# Mutating a minibinder against an Aquimarina DUF4440 protein

The target is a DUF4440 domain-containing protein from Aquimarina.

Target sequence: MNAVDTIKELDHNWVQNYFNTDQKAFASYLHDDFTYTSNDYVFQKKEYLKHVALGKISVSAFDEEDIEITDFGYTALCKARVKNNTSKSDSQHKEFTLVWHFSGDEWKAIALYDNE

Starting binder sequence: SEEEEEEELEEIKELYEELEELLEEGEGGRPELVEAFAEIAIADLKLRGRDVNPEKIVKIIKKMSLKVLVRAAEFNVEYYKRAEERRRRAARQ

A model of the two together, with the target as the first chain:
């Protein structure tokens, strides 16, 4: 299975663990040095997980046609556009970038860029 | 051949050393980092037996924000250094 297909499966399963409220499984996809970046804040893994568990940060599912995955060998990008259903934005879409890194044994997410 | 494989590994080593220098010095701007990361990505993909379109890889990397590019490059350098350390230890046994 090539890296693009692998990342699609990982991303899908990661999001499913969020919706299934399996916090331990959700966290296991993240590298220990994972960072979350929004417009105002940078959170390390522990603080990100805390905010997700408290419902302060949500995780969005994507349709496959709305994602673009690029394999760079030991790094892969998953870029997605997600419709923003809130009234906060005049734009109908938010863009997310999830960065995956392959350590020789497994892919782990190392960064999520949540820029509006 | 073994000699060709050794040459390829040496080229990759040199590329990672260059990338590390760019990250540490901060002297190279985004264009230099884009070129260095692209060279590594192309080499790593070829080593893994993947078809590579160099022009497409460069084009996509040019669209990466600096923050994303630096983060990816830092992880790749750290992974490479640990992989080299493991190879060196295995050769001594």
């Amino acid at each position: 299975m090539n890296a693009v297909d692998t990342i699609k499966e990982l991303d899908h399963n990661w999001v499913q663990n969020y919706f299934n409220t399996d916090q331990k499984a959700f966290a296991s996809y993240l590298h220990d040095d994972f960072t979350y970046t929004s417009n105002d804040y940078v959170f390390q893994k522990k603080e990100y997980l805390k905010h997700v568990a408290l419902g302060k940060i949500s995780v969005s599912a994507f349709d496959e046609e709305d994602i673009e995955i690029t394999d760079f060998g030991y790094t892969a990008l998953c870029k997605a556009r997600v419709k923003n259903n809130t009234s906060k934005s005049d734009s109908q879409h938010k863009e997310f970038t999830l960065v995956w890194h392959f350590s020789g044994d497994e892919w782990k997410a190392i960064a999520l860029y949540d820029n509006e | 051949s073994e000699e060709e494989e050794e040459e390829e590994l040496e080229e990759i080593k040199e590329l990672y050393e260059e990338l590390e220098e760019l990250l540490e010095e901060g002297e190279g701007g985004r264009p230099e980092l884009v070129e260095a990361f692209a060279e590594i990505a192309i080499a790593d993909l070829k080593l893994r037996g993947r078809d590579v379109n160099p022009e497409k890889i460069v084009k996509i990397i040019k669209k990466m924000s600096l923050k994303v590019l630096v983060r990816a490059a830092e992880f790749n350098v750290e992974y490479y250094k640990r992989a080299e350390e493991r190879r060196r230890r295995a050769a001594r046994q």

All structures and outcomes described here are computed predictions, and none has been measured.

## Round 1

With Ile60→Leu + Phe75→Tyr in the binder, predicted binding is reduced. Leu60 in helix 3 lies against target Thr70 and Phe72, as isoleucine did. In helix 4, Phe75 touched target His31, His101 and Ile110, whereas tyrosine keeps only Ile110. The added hydroxyl may fit poorly beside the histidines, although the leucine could also contribute. The starting design remains the baseline.

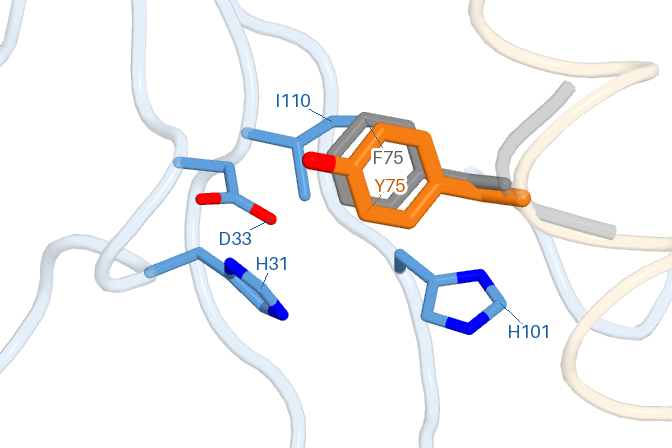
Phe75→Tyr, with the old side chain in gray, the new one in orange, and target His31, Asp33, His101 and Ile110 in blue. Each close-up shows one of several predicted models, with close polar atoms joined by dashes; the text follows the consensus of the predictions, so the two can differ.

## Round 2

Ala41→Ser + Lys67→Tyr is expected to reduce affinity sharply. Ala41 in helix 2 sits against target Phe72, while Lys67 in helix 4 only grazes target Tyr113. The variant cannot be placed reliably on the target, so its contacts offer no explanation.

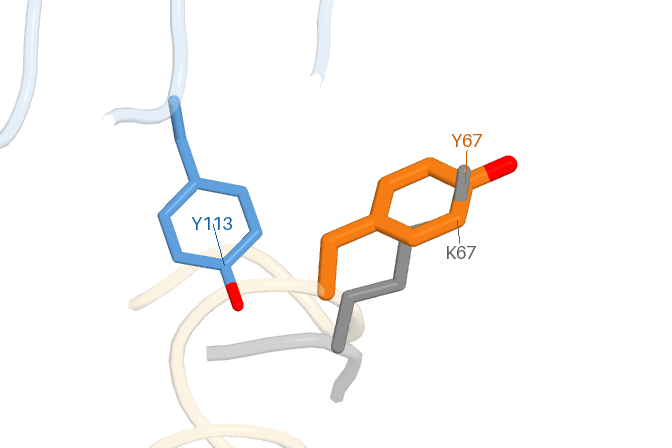
Lys67→Tyr beside target Tyr113.

## Round 3

Arg50→Gln + Tyr79→Asn leaves predicted binding essentially unchanged. Loop residue 50 loses its salt bridge to target Asp71. In helix 4, Asn79 keeps target His101 and Ser103 but no longer reaches Tyr74 or Gly104, while binder Val68 picks up target Leu77. Neither the charge nor the ring appears essential here. The baseline stays.

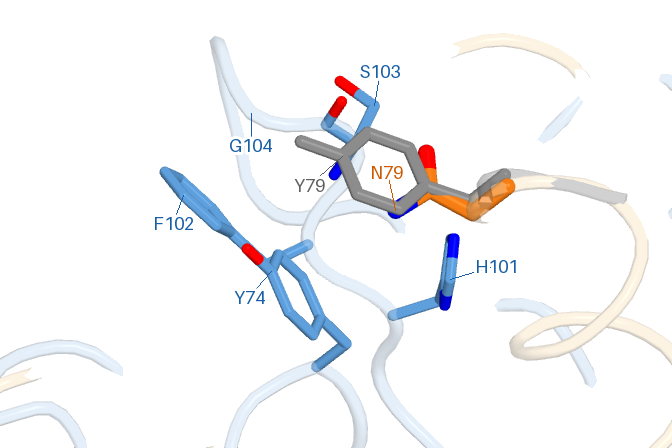
Tyr79→Asn near target Tyr74, His101, Ser103 and Gly104.

## Round 4

The modelled interaction gets stronger with Ile60→Thr + Ala72→Thr, and both enter the baseline. Threonine is branched like isoleucine, and at position 60 it preserves contact with target Thr70 and Phe72 while adding a hydrogen bond to Thr70. In helix 4, binder residue 72 switches from target Thr75 to target Phe72.

Nearby, binder Arg48 trades its hydrogen bond to the target Gly73 backbone for one to target Tyr74, and binder Arg50 takes over at Gly73. The Thr60 hydrogen bond is a plausible source of the gain, but neither mutation is tested alone.

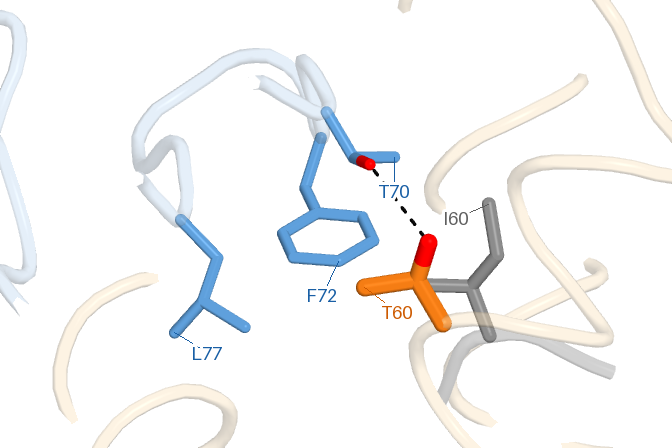
Ile60→Thr with target Thr70, Phe72 and Leu77.

## Round 5

Leu45→Phe + Tyr80→Phe is computed to be highly unfavorable. In the baseline, Leu45 of helix 2 rests on target Asp71 and Phe72, and Tyr80 of helix 4 on target Tyr74. No dependable complex emerges for the variant. A rigid ring at 45 may crowd the target, though the missing hydroxyl at 80 could matter too.

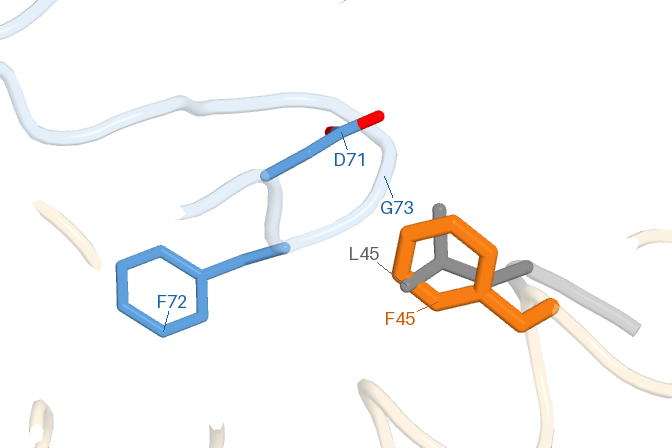
Leu45→Phe beside target Asp71, Phe72 and Gly73.

## Round 6

For Arg50→Tyr + Lys56→Tyr, the predicted effect is strongly negative. Residue 50 gives up its salt bridge to target Asp71 and its hydrogen bond to the Gly73 backbone, touching target Asn2 instead. In helix 3, residue 56 exchanges a hydrogen bond to the target Ile69 backbone for bonds to Glu68 and Thr70, and binder Thr60 loses its own bond to Thr70.

Since round 3 tolerated losing the salt bridge, I suspect the disturbance around Thr70, or the combined loss of positive charge beside an acidic strand.

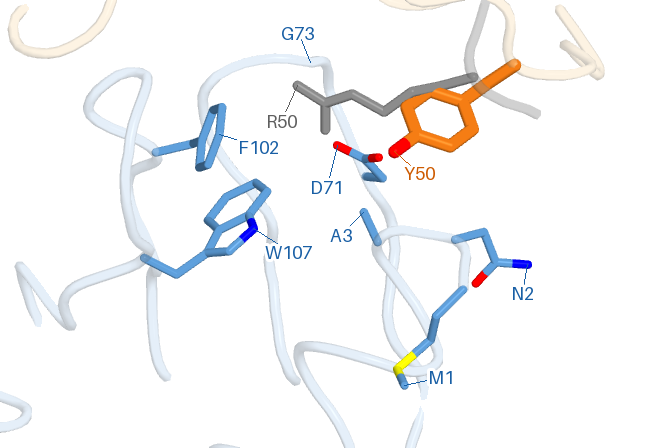
Arg50→Tyr among target residues including Asn2, Asp71 and Gly73.

## Round 7

Predicted binding is greatly reduced by Phe37→Val + Arg50→Thr. Phe37 in helix 2 normally meets the ring of target Phe72, and Arg50 reaches target Asp71 and Gly73. Both replacements are probably too short to do the same, but the variant's position is too uncertain to check.

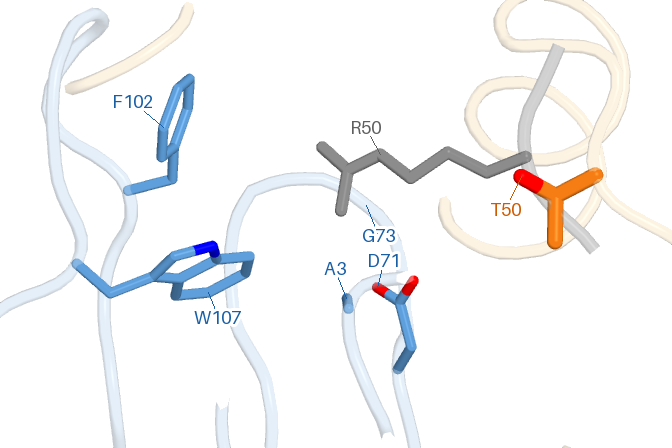
Arg50→Thr with target Ala3, Asp71, Gly73, Phe102 and Trp107.

## Round 8

Phe37→Leu + Asn76→Tyr makes the modelled interaction much weaker. The aromatic partner of target Phe72 is removed again, and a bulky ring replaces the helix 4 amide that hydrogen-bonds to target Thr75. Either could spoil the fit, and there is no trustworthy bound structure to distinguish them.

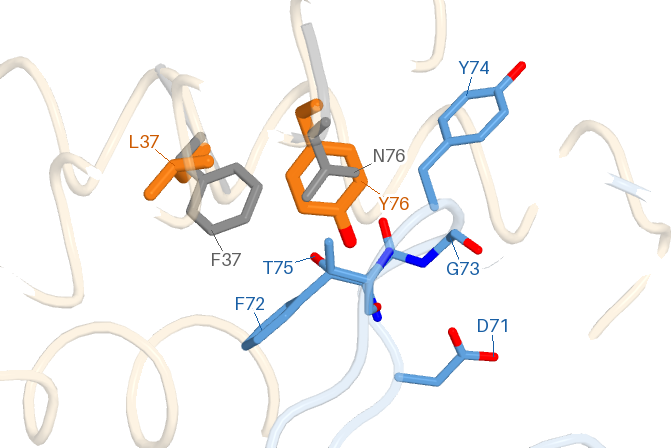
Phe37→Leu + Asn76→Tyr, laid onto the baseline pose beside target Asp71 through Thr75.

## Round 9

Leu45→Arg + Thr60→Leu is expected to reduce affinity substantially. Leucine cannot supply the hydrogen bond to target Thr70. Arginine at 45 might seem a match for target Asp71, but it also brings charge next to the hydrophobic target Phe72. These reasons remain tentative because the variant finds no clear binding mode.

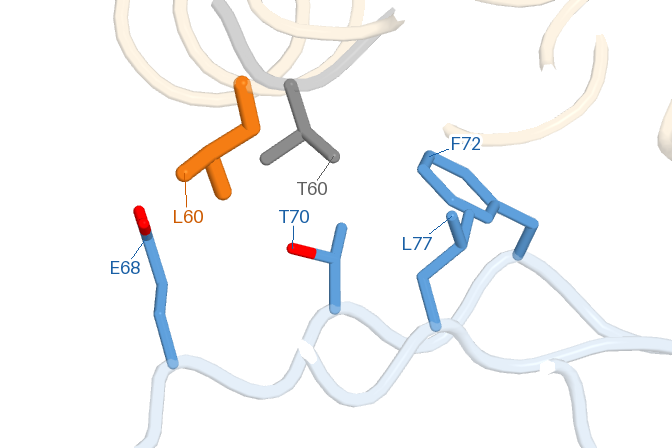
Thr60→Leu near target Glu68, Thr70, Phe72 and Leu77.

## Round 10

The predicted effect of Met64→Glu + Arg71→Tyr is negative. Loop residue 64 keeps target Leu77 and gains a salt bridge to Lys79, but leaves target Phe72. In helix 4, where Arg71 only brushed target Tyr113, tyrosine lies against target Ile110 and Ala111 and hydrogen-bonds to the Ile110 backbone. The additions may not repay the loss of methionine's hydrophobic cover over Phe72.

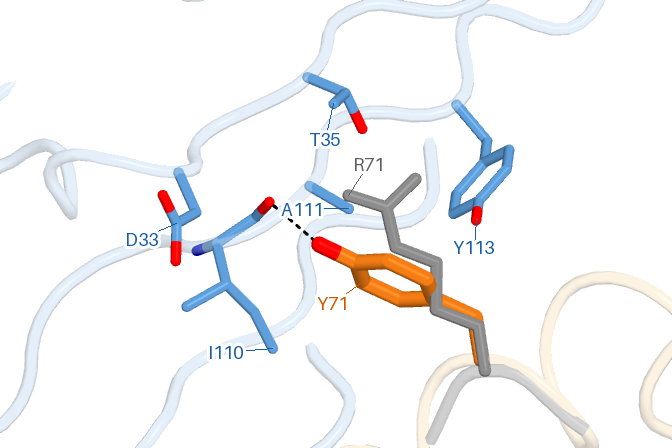
Arg71→Tyr with target Asp33, Thr35, Ile110, Ala111 and Tyr113.

## Round 11

Ala41→Gly + Ser65→Ala is computed to be very unfavorable. Glycine removes the methyl group facing target Phe72 and may loosen helix 2, while alanine removes the loop hydroxyl bonded to target Glu116. With no reliable placement of the variant, either loss could be responsible.

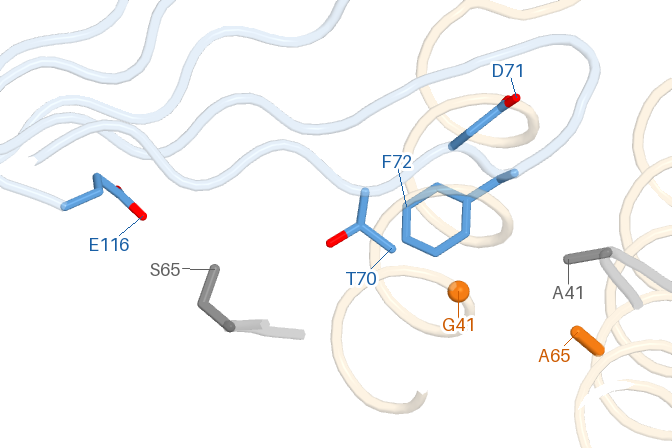
Ala41→Gly + Ser65→Ala, superposed on the baseline pose with target Thr70, Asp71, Phe72 and Glu116.

## Round 12

With Lys56→Glu + Asn76→Gly, the modelled interaction gets far weaker. Neither new residue holds a steady contact, so position 56 loses target Ile69 and Thr70, and position 76 loses target Thr75, hydrogen bonds included. Glutamate may be repelled by this acidic strand, and glycine may destabilize helix 4.

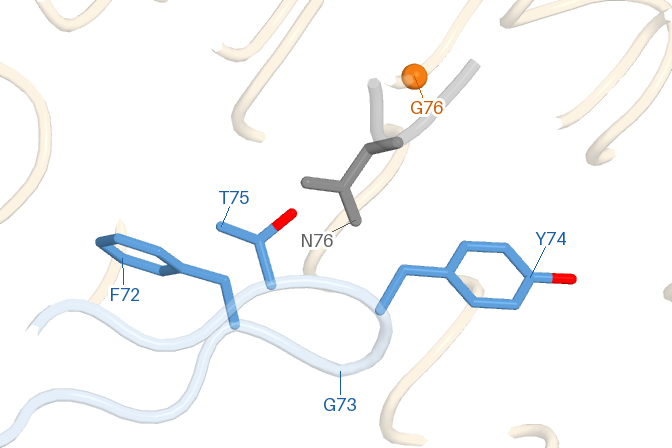
Asn76→Gly beside target Phe72, Gly73, Tyr74 and Thr75.

## Round 13

Ala41→Glu + Leu45→Tyr reduces predicted binding severely. These positions lie a turn apart on helix 2, both facing target Phe72. Larger side chains probably overfill that space, and glutamate brings like charge toward target Asp71, although no credible complex is available to confirm this.

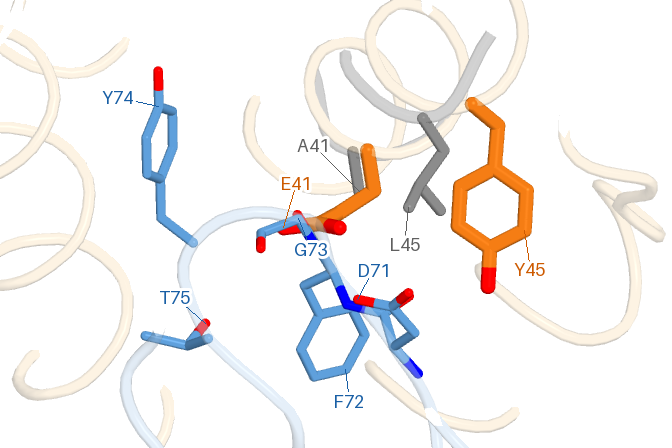
Ala41→Glu + Leu45→Tyr, overlaid on the baseline pose with target Asp71 through Thr75.

## Round 14

Val68→Gln + Tyr79→Gly is expected to enhance affinity, and both helix 4 mutations are carried forward. Gln68 leans on target Tyr113, as valine did. Gly79 only skims target Tyr74, His101 and Phe102, where tyrosine sat against Tyr74 and His101.

Elsewhere, binder Arg48 replaces Arg50 at the target Gly73 backbone, and binder Arg71 regains a hydrogen bond to the target Asp33 backbone that was lost in round 4. Removing the ring might let the helix settle differently, but the contacts at the mutated positions do not explain the gain.

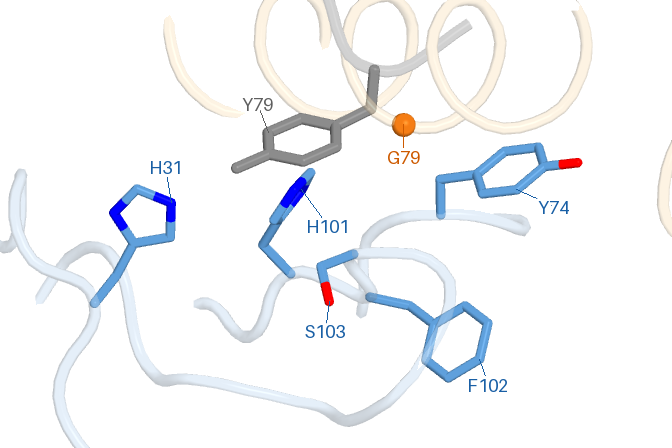
Tyr79→Gly with target His31, Tyr74, His101, Phe102 and Ser103.

## Round 15

Against the new baseline, Ala41→Lys + Tyr80→Asn has a large negative predicted effect. A long, charged side chain replaces the methyl beside target Phe72, and the ring that met target Tyr74 disappears. The binding geometry becomes uncertain. Crowding at 41 would fit round 13, though the loss at 80 may add to it.

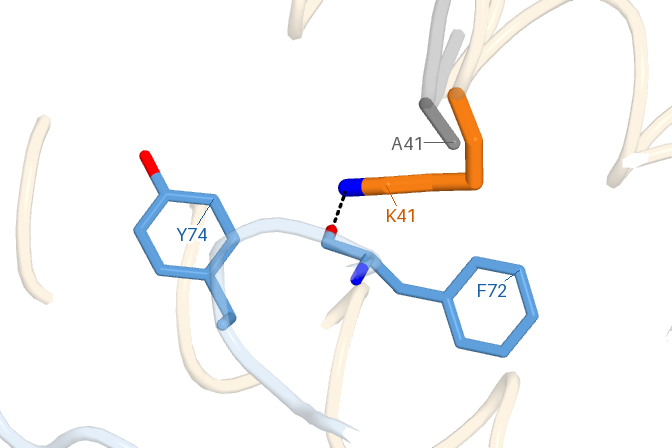
Ala41→Lys near target Phe72 and Tyr74.

## Round 16

Ala41→Ser + Lys63→Asn is computed to be roughly neutral, and the baseline is retained. Serine is small enough to keep the contact with target Phe72, and residue 63 in helix 3 hardly reaches target Lys79 in either form. This points toward Lys67→Tyr as the problem in round 2, although the baseline has changed since then.

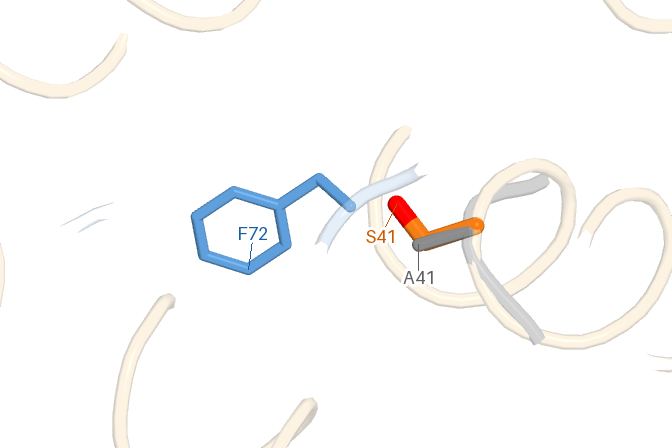
Ala41→Ser beside target Phe72.

## Round 17

Predicted binding is reduced with Leu45→Lys + Thr72→Phe. Lys45 makes only glancing contact with target Asp71 and forms no salt bridge. Binder Thr72 sat among target Phe72, Thr75 and Val99; its replacement keeps Val99 but otherwise shifts to target Leu77 and Tyr113. Binder Met64 also loses Leu77, suggesting that the larger ring displaces existing packing.

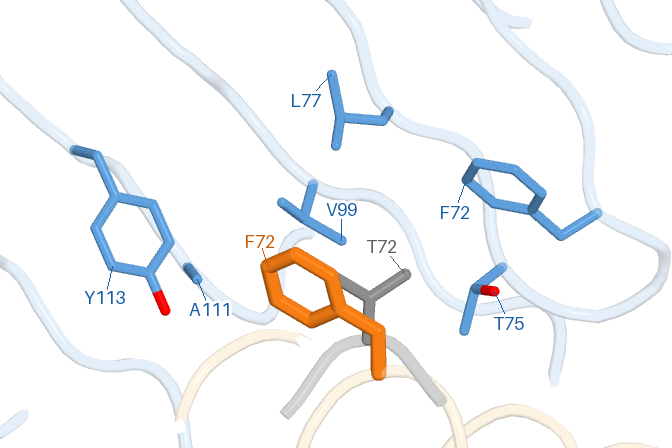
Binder Thr72→Phe among target Phe72, Thr75, Leu77, Val99, Ala111 and Tyr113.

## The final design and what the target wants

The best design is the round 14 baseline, carrying Ile60→Thr + Val68→Gln + Ala72→Thr + Tyr79→Gly. Its predicted binding is greatly improved over the start, and its interface is modelled with confidence.

Final binder sequence: SEEEEEEELEEIKELYEELEELLEEGEGGRPELVEAFAEIAIADLKLRGRDVNPEKIVKTIKKMSLKQLVRTAEFNVEGYKRAEERRRRAARQ

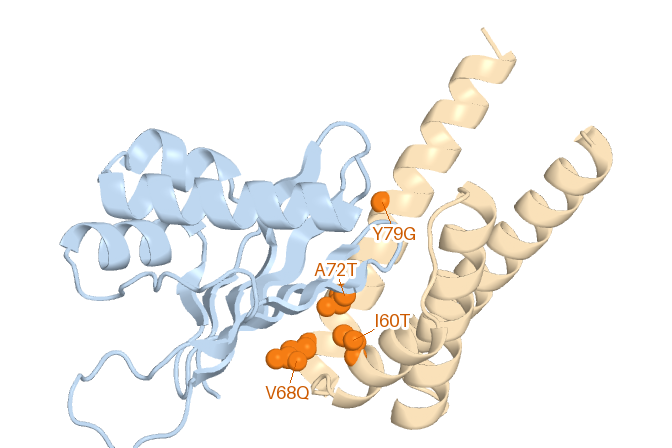
The whole final complex, with the target in pale blue, the binder in pale orange, and side chains that differ from the start as orange spheres.

The predictions favor a close, mostly hydrophobic enclosure of target Phe72, built from binder Phe37, Ile57, Ile61, Met64, Thr72 and a small residue at 41, alanine or serine. Leucine suits the neighboring position 45.

Around that core, they favor polar side chains that can hydrogen-bond to the target: Lys56 to the Ile69 backbone, Thr60 to Thr70, Arg48 to the Gly73 backbone, and Asn76 to Thr75 and the adjacent backbone. Binder Arg50 pairs with target Asp71, although glutamine was tolerated there early on. Helix 4 extends the interface, placing Gln68 on target Tyr113, Arg71 at target Asp33, Thr35 and Ile110, Phe75 on target His101 and Ile110, and Tyr80 on target Tyr74. Position 79 needs no large side chain.

Because the mutations came in pairs, the cautions are inferences. The predictions disfavor smaller aliphatic residues at binder position 37, glycine or long charged residues at 41, aromatic or basic residues at 45, acids at 56 or 64, a large ring at 72, tyrosine at 75, and loss of the amide at 76.